A minibinder against a HicB-like antitoxin domain

The surface this binder covers is made of a helix and the neighbouring strands of the target, a HicB-like antitoxin domain-containing protein from an unclassified Candidatus Omnitrophota bacterium. It mixes exposed hydrophobic side chains with charged and polar ones. Every structure and binding outcome here comes from computation, with nothing measured experimentally.

Target sequence: MKPKNAWYTSGMEHATVTANIPVIFMKEGDIFVCTSPALDLVSHGDSFEDAYKSFKTTLHLFVAEVTRMGTWDKVLSDCGWKKAHKKFSPPEIIGEDIQSIEIPVSV

Starting binder, 69 residues: ESVHKYILDKTGIENLTLKKAKKIVRRLIKEAKGRPYARRAAKQVLKILQRMEEAGMEEEFREIMEEAE

Backbone model:
């Protein structure tokens, strides 16, 4: 369940907008990896739960720091986001595909 | 272990500071040689911690880590 913005319910107003980012889960051997290309964030762990919890913690730290420093415009621009009329739009994922490659092996 | 779990294992939440967390993460970066995703994740956290320390965000850091525990 996603919590609502608490300051709207507390009687204090602080304007925010919601942006959704993709989270990709991968496995490298026994290591679980969570990443979001929208913010170039990555985490790892020894289980899915550990990696995802670590991702959420890193994301929380990142958001807090960027908000305090007032650097959202620069950070999002560096990640390829577009800003129009107070909205931030991440780069769109328009599909996925599979390509085969041949990798030389040593003898 | 994940970066945040590694930090808490080394110092616990009671004595956690940004200065201590940075030292711990630097050690993790060295220990993660040969594990590119772990090393990348740790370097990313270190940059965030450095900026939080410069901004005086000790309380915010502590609150976020408590929520993660």
């Amino acid at each position: 369940m996603k919590p609502k913005n608490a300051w709207y319910t507390s009687g204090m107003e602080h304007a925010t907008v919601t942006a959704n980012i993709p989270v990709i889960f991968m496995k490298e051997g026994d290591i679980f990896v969570c990443t979001s290309p929208a913010l170039d964030l990555v985490s790892h762990g020894d289980s899915f739960e550990d990696a995802y919890k670590s991702f959420k913690t890193t994301l929380h730290l990142f958001v807090a720091e960027v908000t305090r420093m007032g650097t959202w415009d620069k950070v999002l621009s560096d990640c390829g986001w577009k800003k129009a009329h107070k909205k931030f739009s991440p780069p769109e994922i328009i599909g996925e595909d599979i390509q085969s490659i041949e990798i030389p092996v040593s003898v | 272990e994940s970066v945040h779990k590694y930090i808490l294992d080394k110092t616990g939440i009671e004595n956690l500071t940004l200065k201590k967390a940075k030292k711990i993460v630097r050690r993790l970066i060295k220990e993660a040689k040969g594990r590119p995703y772990a090393r990348r994740a740790a370097k990313q956290v270190l940059k965030i911690l450095q900026r939080m320390e410069e901004a005086g965000m000790e309380e915010e850091f502590r609150e976020i880590m408590e929520e993660a525990e």

The binder's third helix runs across the target's strands, around Asp40 to His44, and on to the target's helix, which carries Thr57, Leu61 and Glu65. The binder's fourth helix and N-terminal segment also meet that helix. Each variant is made from, and compared with, the working design, meaning the best so far.

1. The binder bearing A68V is predicted to underperform the working design, which is still the starting sequence. Near the end of the fourth helix, valine keeps alanine's backbone hydrogen bond to target Lys53 and its contact with Thr57. The contacts do not explain the loss, though a larger side chain may fit less comfortably.

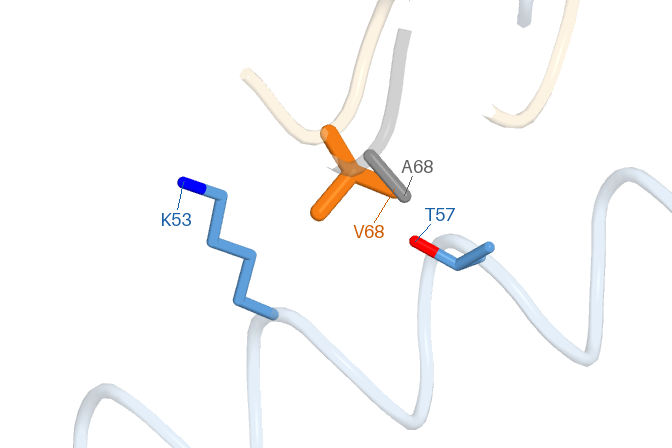
A68V beside target Lys53 and Thr57, with the old side chain in gray, the new one in orange and target residues in blue. The close-ups each come from a single predicted structure, whose polar contacts are dashed; the discussion ignores those that don't recur across predictions.

2. Predicted binding drops with S2T. In the N-terminal loop, serine hydrogen-bonds to target Asp50 through both backbone and side chain, whereas threonine merely rests against Asp50 and Ser54. The hydroxyl is still there, so the added methyl probably disturbs the geometry those bonds need.

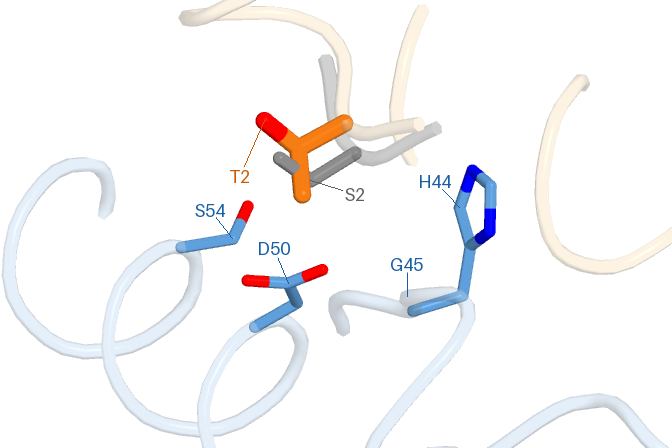
S2T with target His44, Gly45, Asp50 and Ser54.

3. When A68E is introduced, the modelled complex is weaker. Glutamate retains alanine's contacts with target Lys53 and Thr57 and even adds a hydrogen bond to Thr57. Since a hydrophobic and a charged replacement both lose, I suspect this position favors a small residue.

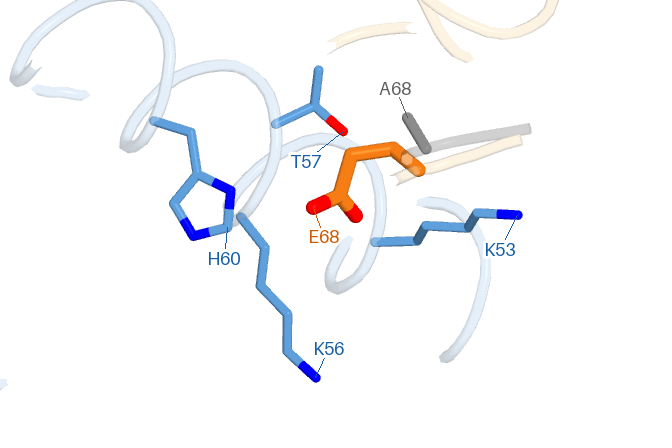
A68E with target Lys53, Lys56, Thr57 and His60.

4. Together, S2V and R40V seem to hurt predicted binding badly. Valine's side chain can reproduce neither binder Ser2's hydrogen bond to target Asp50 nor the salt bridge from Arg40, in the third helix, to target Asp40. The binder cannot be placed reliably, so the new contacts and each replacement's share of the loss are unknown.

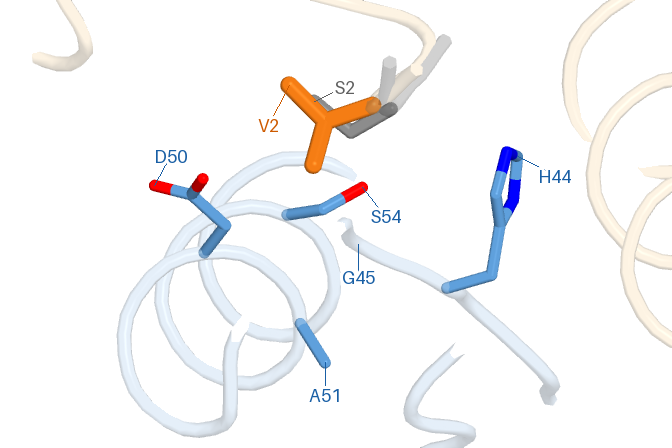
S2V with target His44, Gly45, Asp50, Ala51 and Ser54.

5. The binder bearing Q44Y and M57T falls far below the working design in the prediction. Its Gln44 had hydrogen-bonded to the backbone of target Asp40 and Val42, while Met57, in the loop after the third helix, lay against target Ala64, Glu65 and Arg68. Tyrosine lacks glutamine's amide and threonine lacks methionine's reach. Either could matter, but no trustworthy binding mode emerges.

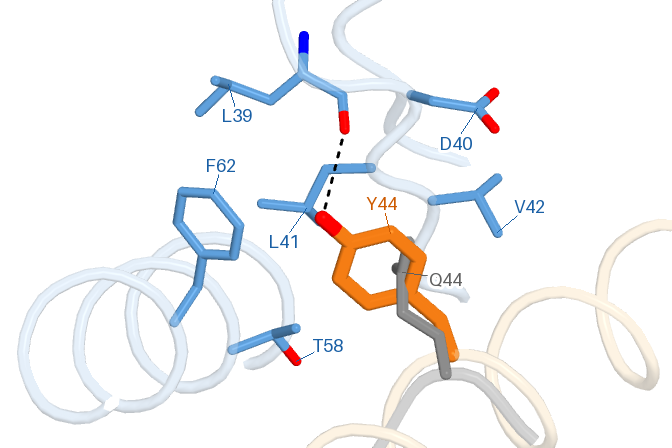
Q44Y with target Asp40, Leu41, Val42, Thr58 and Phe62.

6. Predicted binding rises sharply with E1M. The N-terminal glutamate only grazed target His44, Asp46 and Asp50, whereas methionine makes a backbone hydrogen bond to His44. Removing a negative charge near these aspartates plausibly relieves repulsion and lets the terminus settle, so the gain need not be specific to methionine. This becomes the working design.

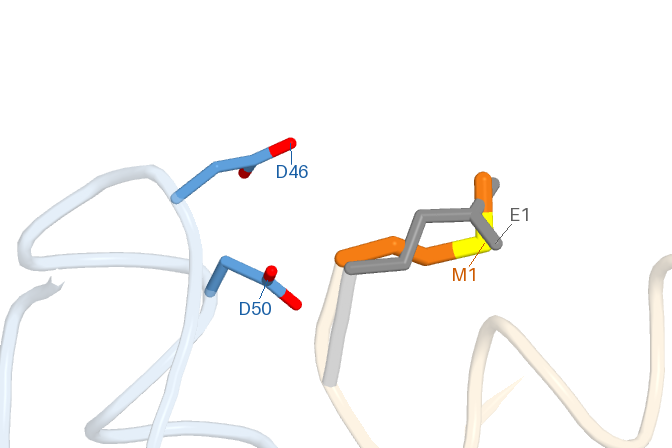
E1M with target Asp46 and Asp50.

7. When R51W and F61S are introduced, the computed complex is much weaker. Binder Arg51, in the third helix, had lain against target Glu65, and binder Phe61, in the fourth, against target Leu61. Losing a positive charge near an acid or stripping away a hydrophobic ring could each be costly, but the placement is too uncertain to say more.

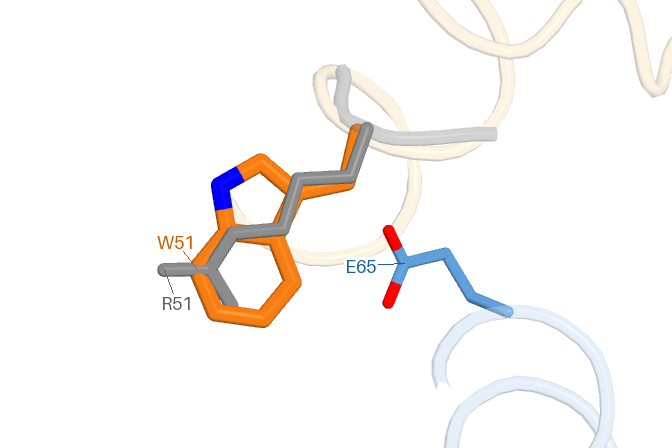
R51W with target Glu65.

8. The pairing of H4F and A41D appears to help predicted binding. In the first helix, histidine touched target Lys53, Ser54 and Thr57; phenylalanine gives up Lys53 but extends to Thr58 and Leu61, a stretch suited to a nonpolar ring. In the third helix, aspartate keeps alanine's contacts with target Val42 and Ser43 and adds hydrogen bonds to the backbone and side chain of His44. Neither can be credited alone, and both join E1M in the working design.

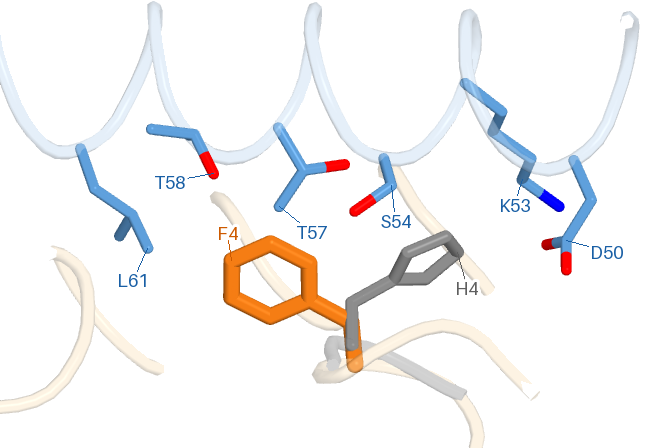
H4F with target Lys53, Ser54, Thr57, Thr58 and Leu61.

9. The binder bearing F4V and K5Q is expected to trail the working design. Of the target residues that phenylalanine covered, valine reaches only Thr57. Next door, glutamine gives up lysine's salt bridge to target Asp50 and finds no lasting partner. Either loss could account for the result.

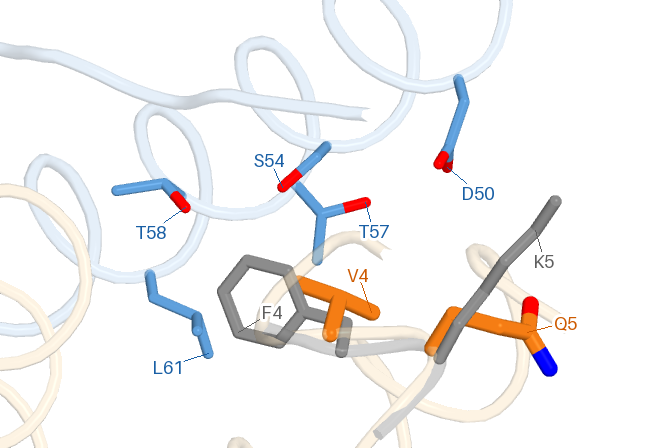
F4V and K5Q with target Asp50, Ser54, Thr57, Thr58 and Leu61.

10. Predicted binding stays about level with R35Y and A55L. In the loop before the third helix, tyrosine settles against target Glu28 and Ile31, which arginine only brushed. At that helix's far end, leucine keeps alanine's backbone hydrogen bond to target Arg68 and adds packing against Arg68 and Met69. Extra contact at these margins apparently buys little, and neither replacement is kept.

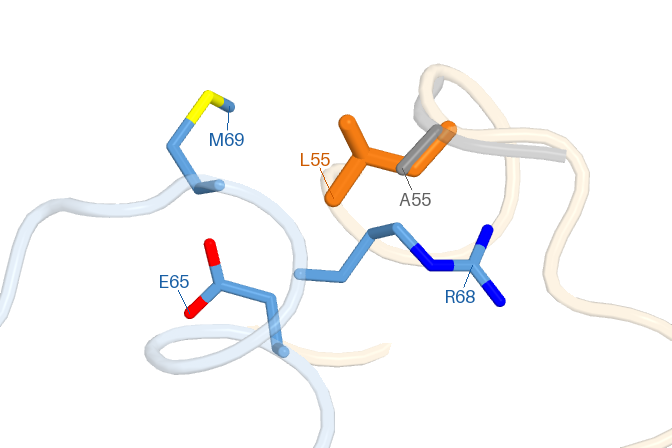
A55L with target Glu65, Arg68 and Met69.

11. When E66K and E69Q are introduced, the modelled complex is essentially no different. Binder position 66, in the fourth helix, has no persistent target contact with either charge. The terminal glutamine forms a backbone hydrogen bond to target Lys53, which glutamate scarcely reached, but the working design stands.

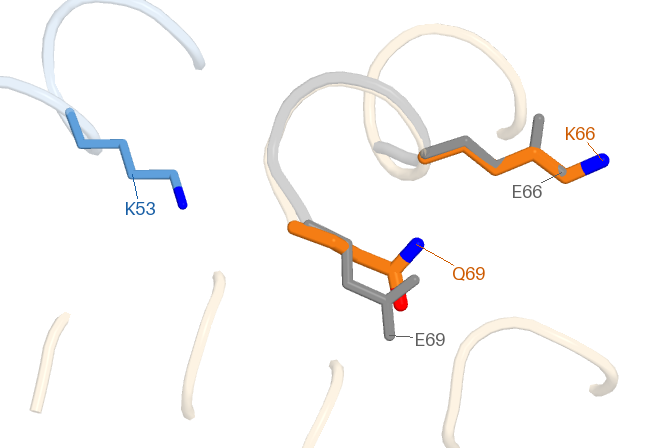
E69Q and E66K with target Lys53.

12. On its own, F4L seems to hurt predicted binding. Leucine still meets target Thr57, Thr58 and Leu61 but misses Ser54, and binder Lys5 no longer nestles against target Asp50. Hydrophobicity alone seems insufficient: a broad ring probably covers this patch better and may help seat the first helix.

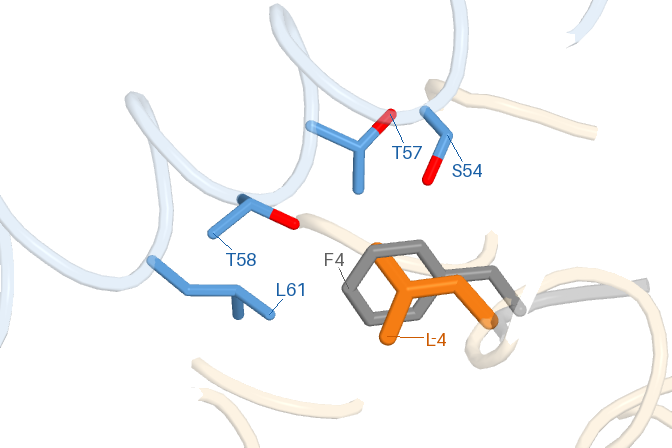
F4L with target Ser54, Thr57, Thr58 and Leu61.

13. The binder bearing I48A is predicted to do far worse than the working design. From the middle of the third helix, isoleucine presses against target Leu61 and Phe62, while alanine holds no stable contact. As a lone replacement, this is good evidence that hydrophobic bulk is needed here, presumably to bury that nonpolar patch.

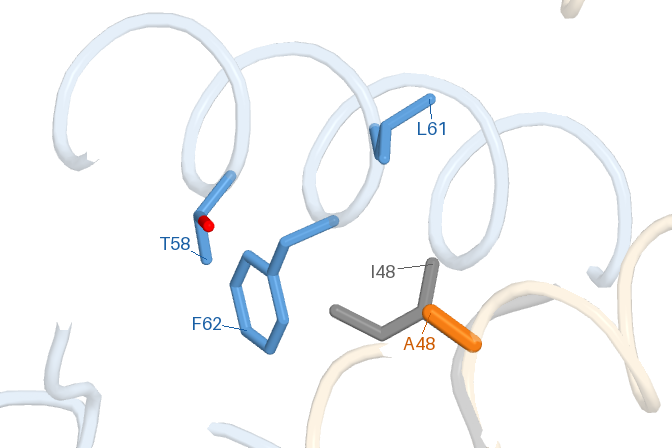
I48A with target Thr58, Leu61 and Phe62.

14. Computed binding holds roughly steady with R40K. Lysine keeps arginine's contact with target Val42 but loses the salt bridge to Asp40. That bridge therefore looks dispensable, at least while a long, positive side chain remains. Arginine stays in the working design.

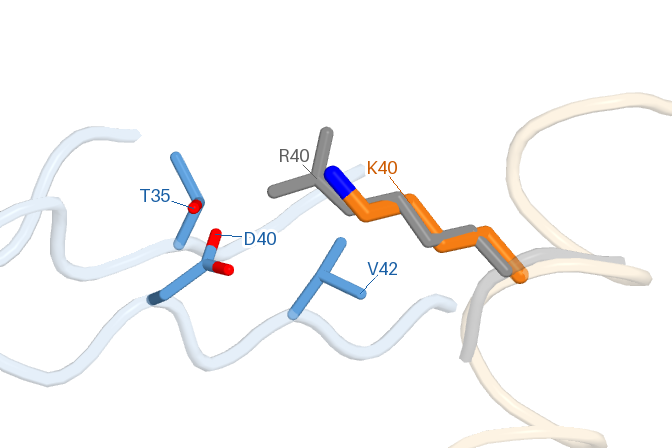
R40K with target Thr35, Asp40 and Val42.

15. When E67F and E69S are introduced, the predicted complex is about as tight as before. Phenylalanine, late in the fourth helix, leans on target His60, which glutamate hardly met, and the terminal serine remains as loosely associated with target Lys53 as its predecessor. These positions appear tolerant, and neither change is adopted.

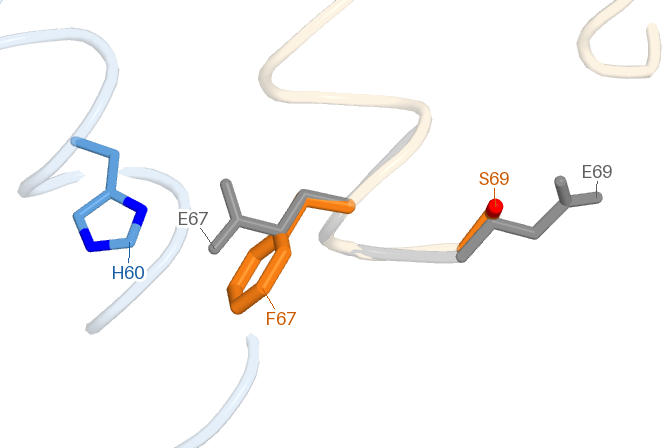
E67F and E69S with target His60.

16. The combination of F4Y and L49F looks neutral for predicted binding. Tyrosine keeps phenylalanine's contacts with target Ser54, Thr57 and Leu61 and hydrogen-bonds to Thr58 in place of packing there, consistent with a preference for a large ring. In the third helix, Phe49 just skims target Leu61, where leucine had no regular contact. Binder Ala55 gains contact with target Met69, while binder Phe61 loses target Leu61. The working design is unchanged.

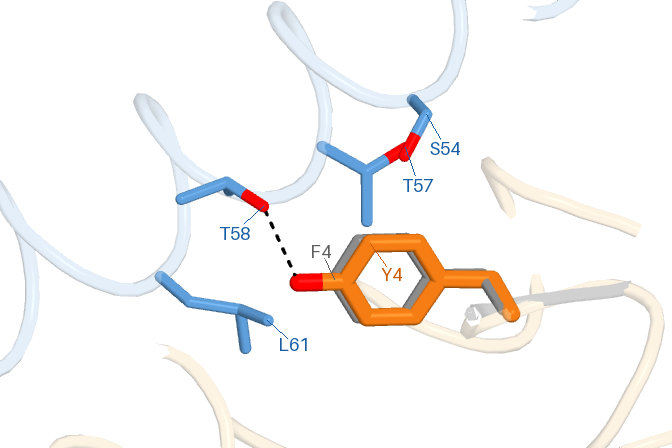
F4Y with target Ser54, Thr57, Thr58 and Leu61.

17. The binder bearing M52F and M65I is predicted to fall well short of the working design. In the third helix, Met52 spanned target Leu61 and Glu65, but phenylalanine retains only Leu61. Position 65, in the fourth helix, is marginal to target Thr57 either way. Farther off, binder Ser2 loses its hydrogen bonds to target Asp50, and Lys5 its packing there. The less flexible side chains may shift the whole binder, though their effects cannot be separated.

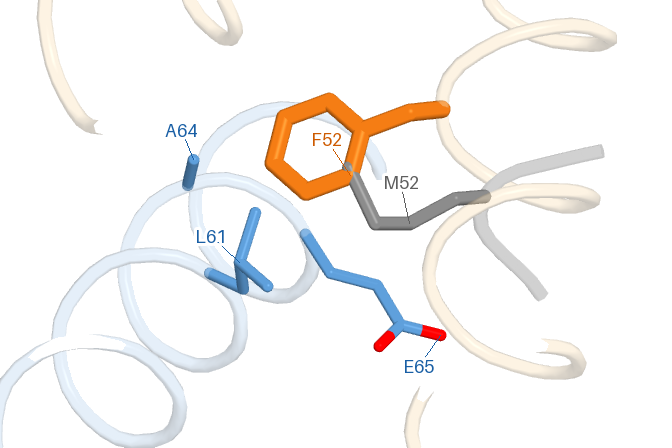
M52F with target Leu61, Ala64 and Glu65.

The best design overall carries E1M, H4F and A41D. It is predicted to bind far better than the starting sequence, with a confidently modelled interface.

Final binder: MSVFKYILDKTGIENLTLKKAKKIVRRLIKEAKGRPYARRDAKQVLKILQRMEEAGMEEEFREIMEEAE

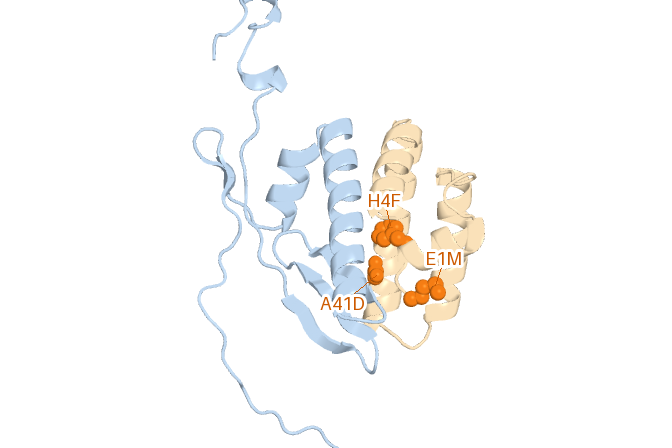
The final complex, with the target in pale blue, the binder in pale orange and side chains that differ from the start as orange spheres.

The predictions favor a binder that covers the target's Leu61 and Phe62 with a substantial hydrophobic side chain, here Ile48, and lays a large aromatic ring from position 4 along target Ser54 to Leu61. Binder Met52, Met57 and Phe61 extend the coverage of the target's helix, although they were changed only in pairs.

Around this core, the models favor an uncharged side chain at binder position 1, serine at 2 to hydrogen-bond with target Asp50, and a small alanine at 68. Binder Lys5 near target Asp50, and Asp41 and Gln44 bonding to the target's strand, also look worth keeping, though none was tested alone. Binder position 40 accepts arginine or lysine.

The predictions argue against shrinking binder positions 4 or 48, enlarging 2 or 68, or putting glutamate at the N-terminus beside the target's aspartates. Added contacts at the rim, from binder positions 35, 55, 67 and 69, bring no clear computed gain.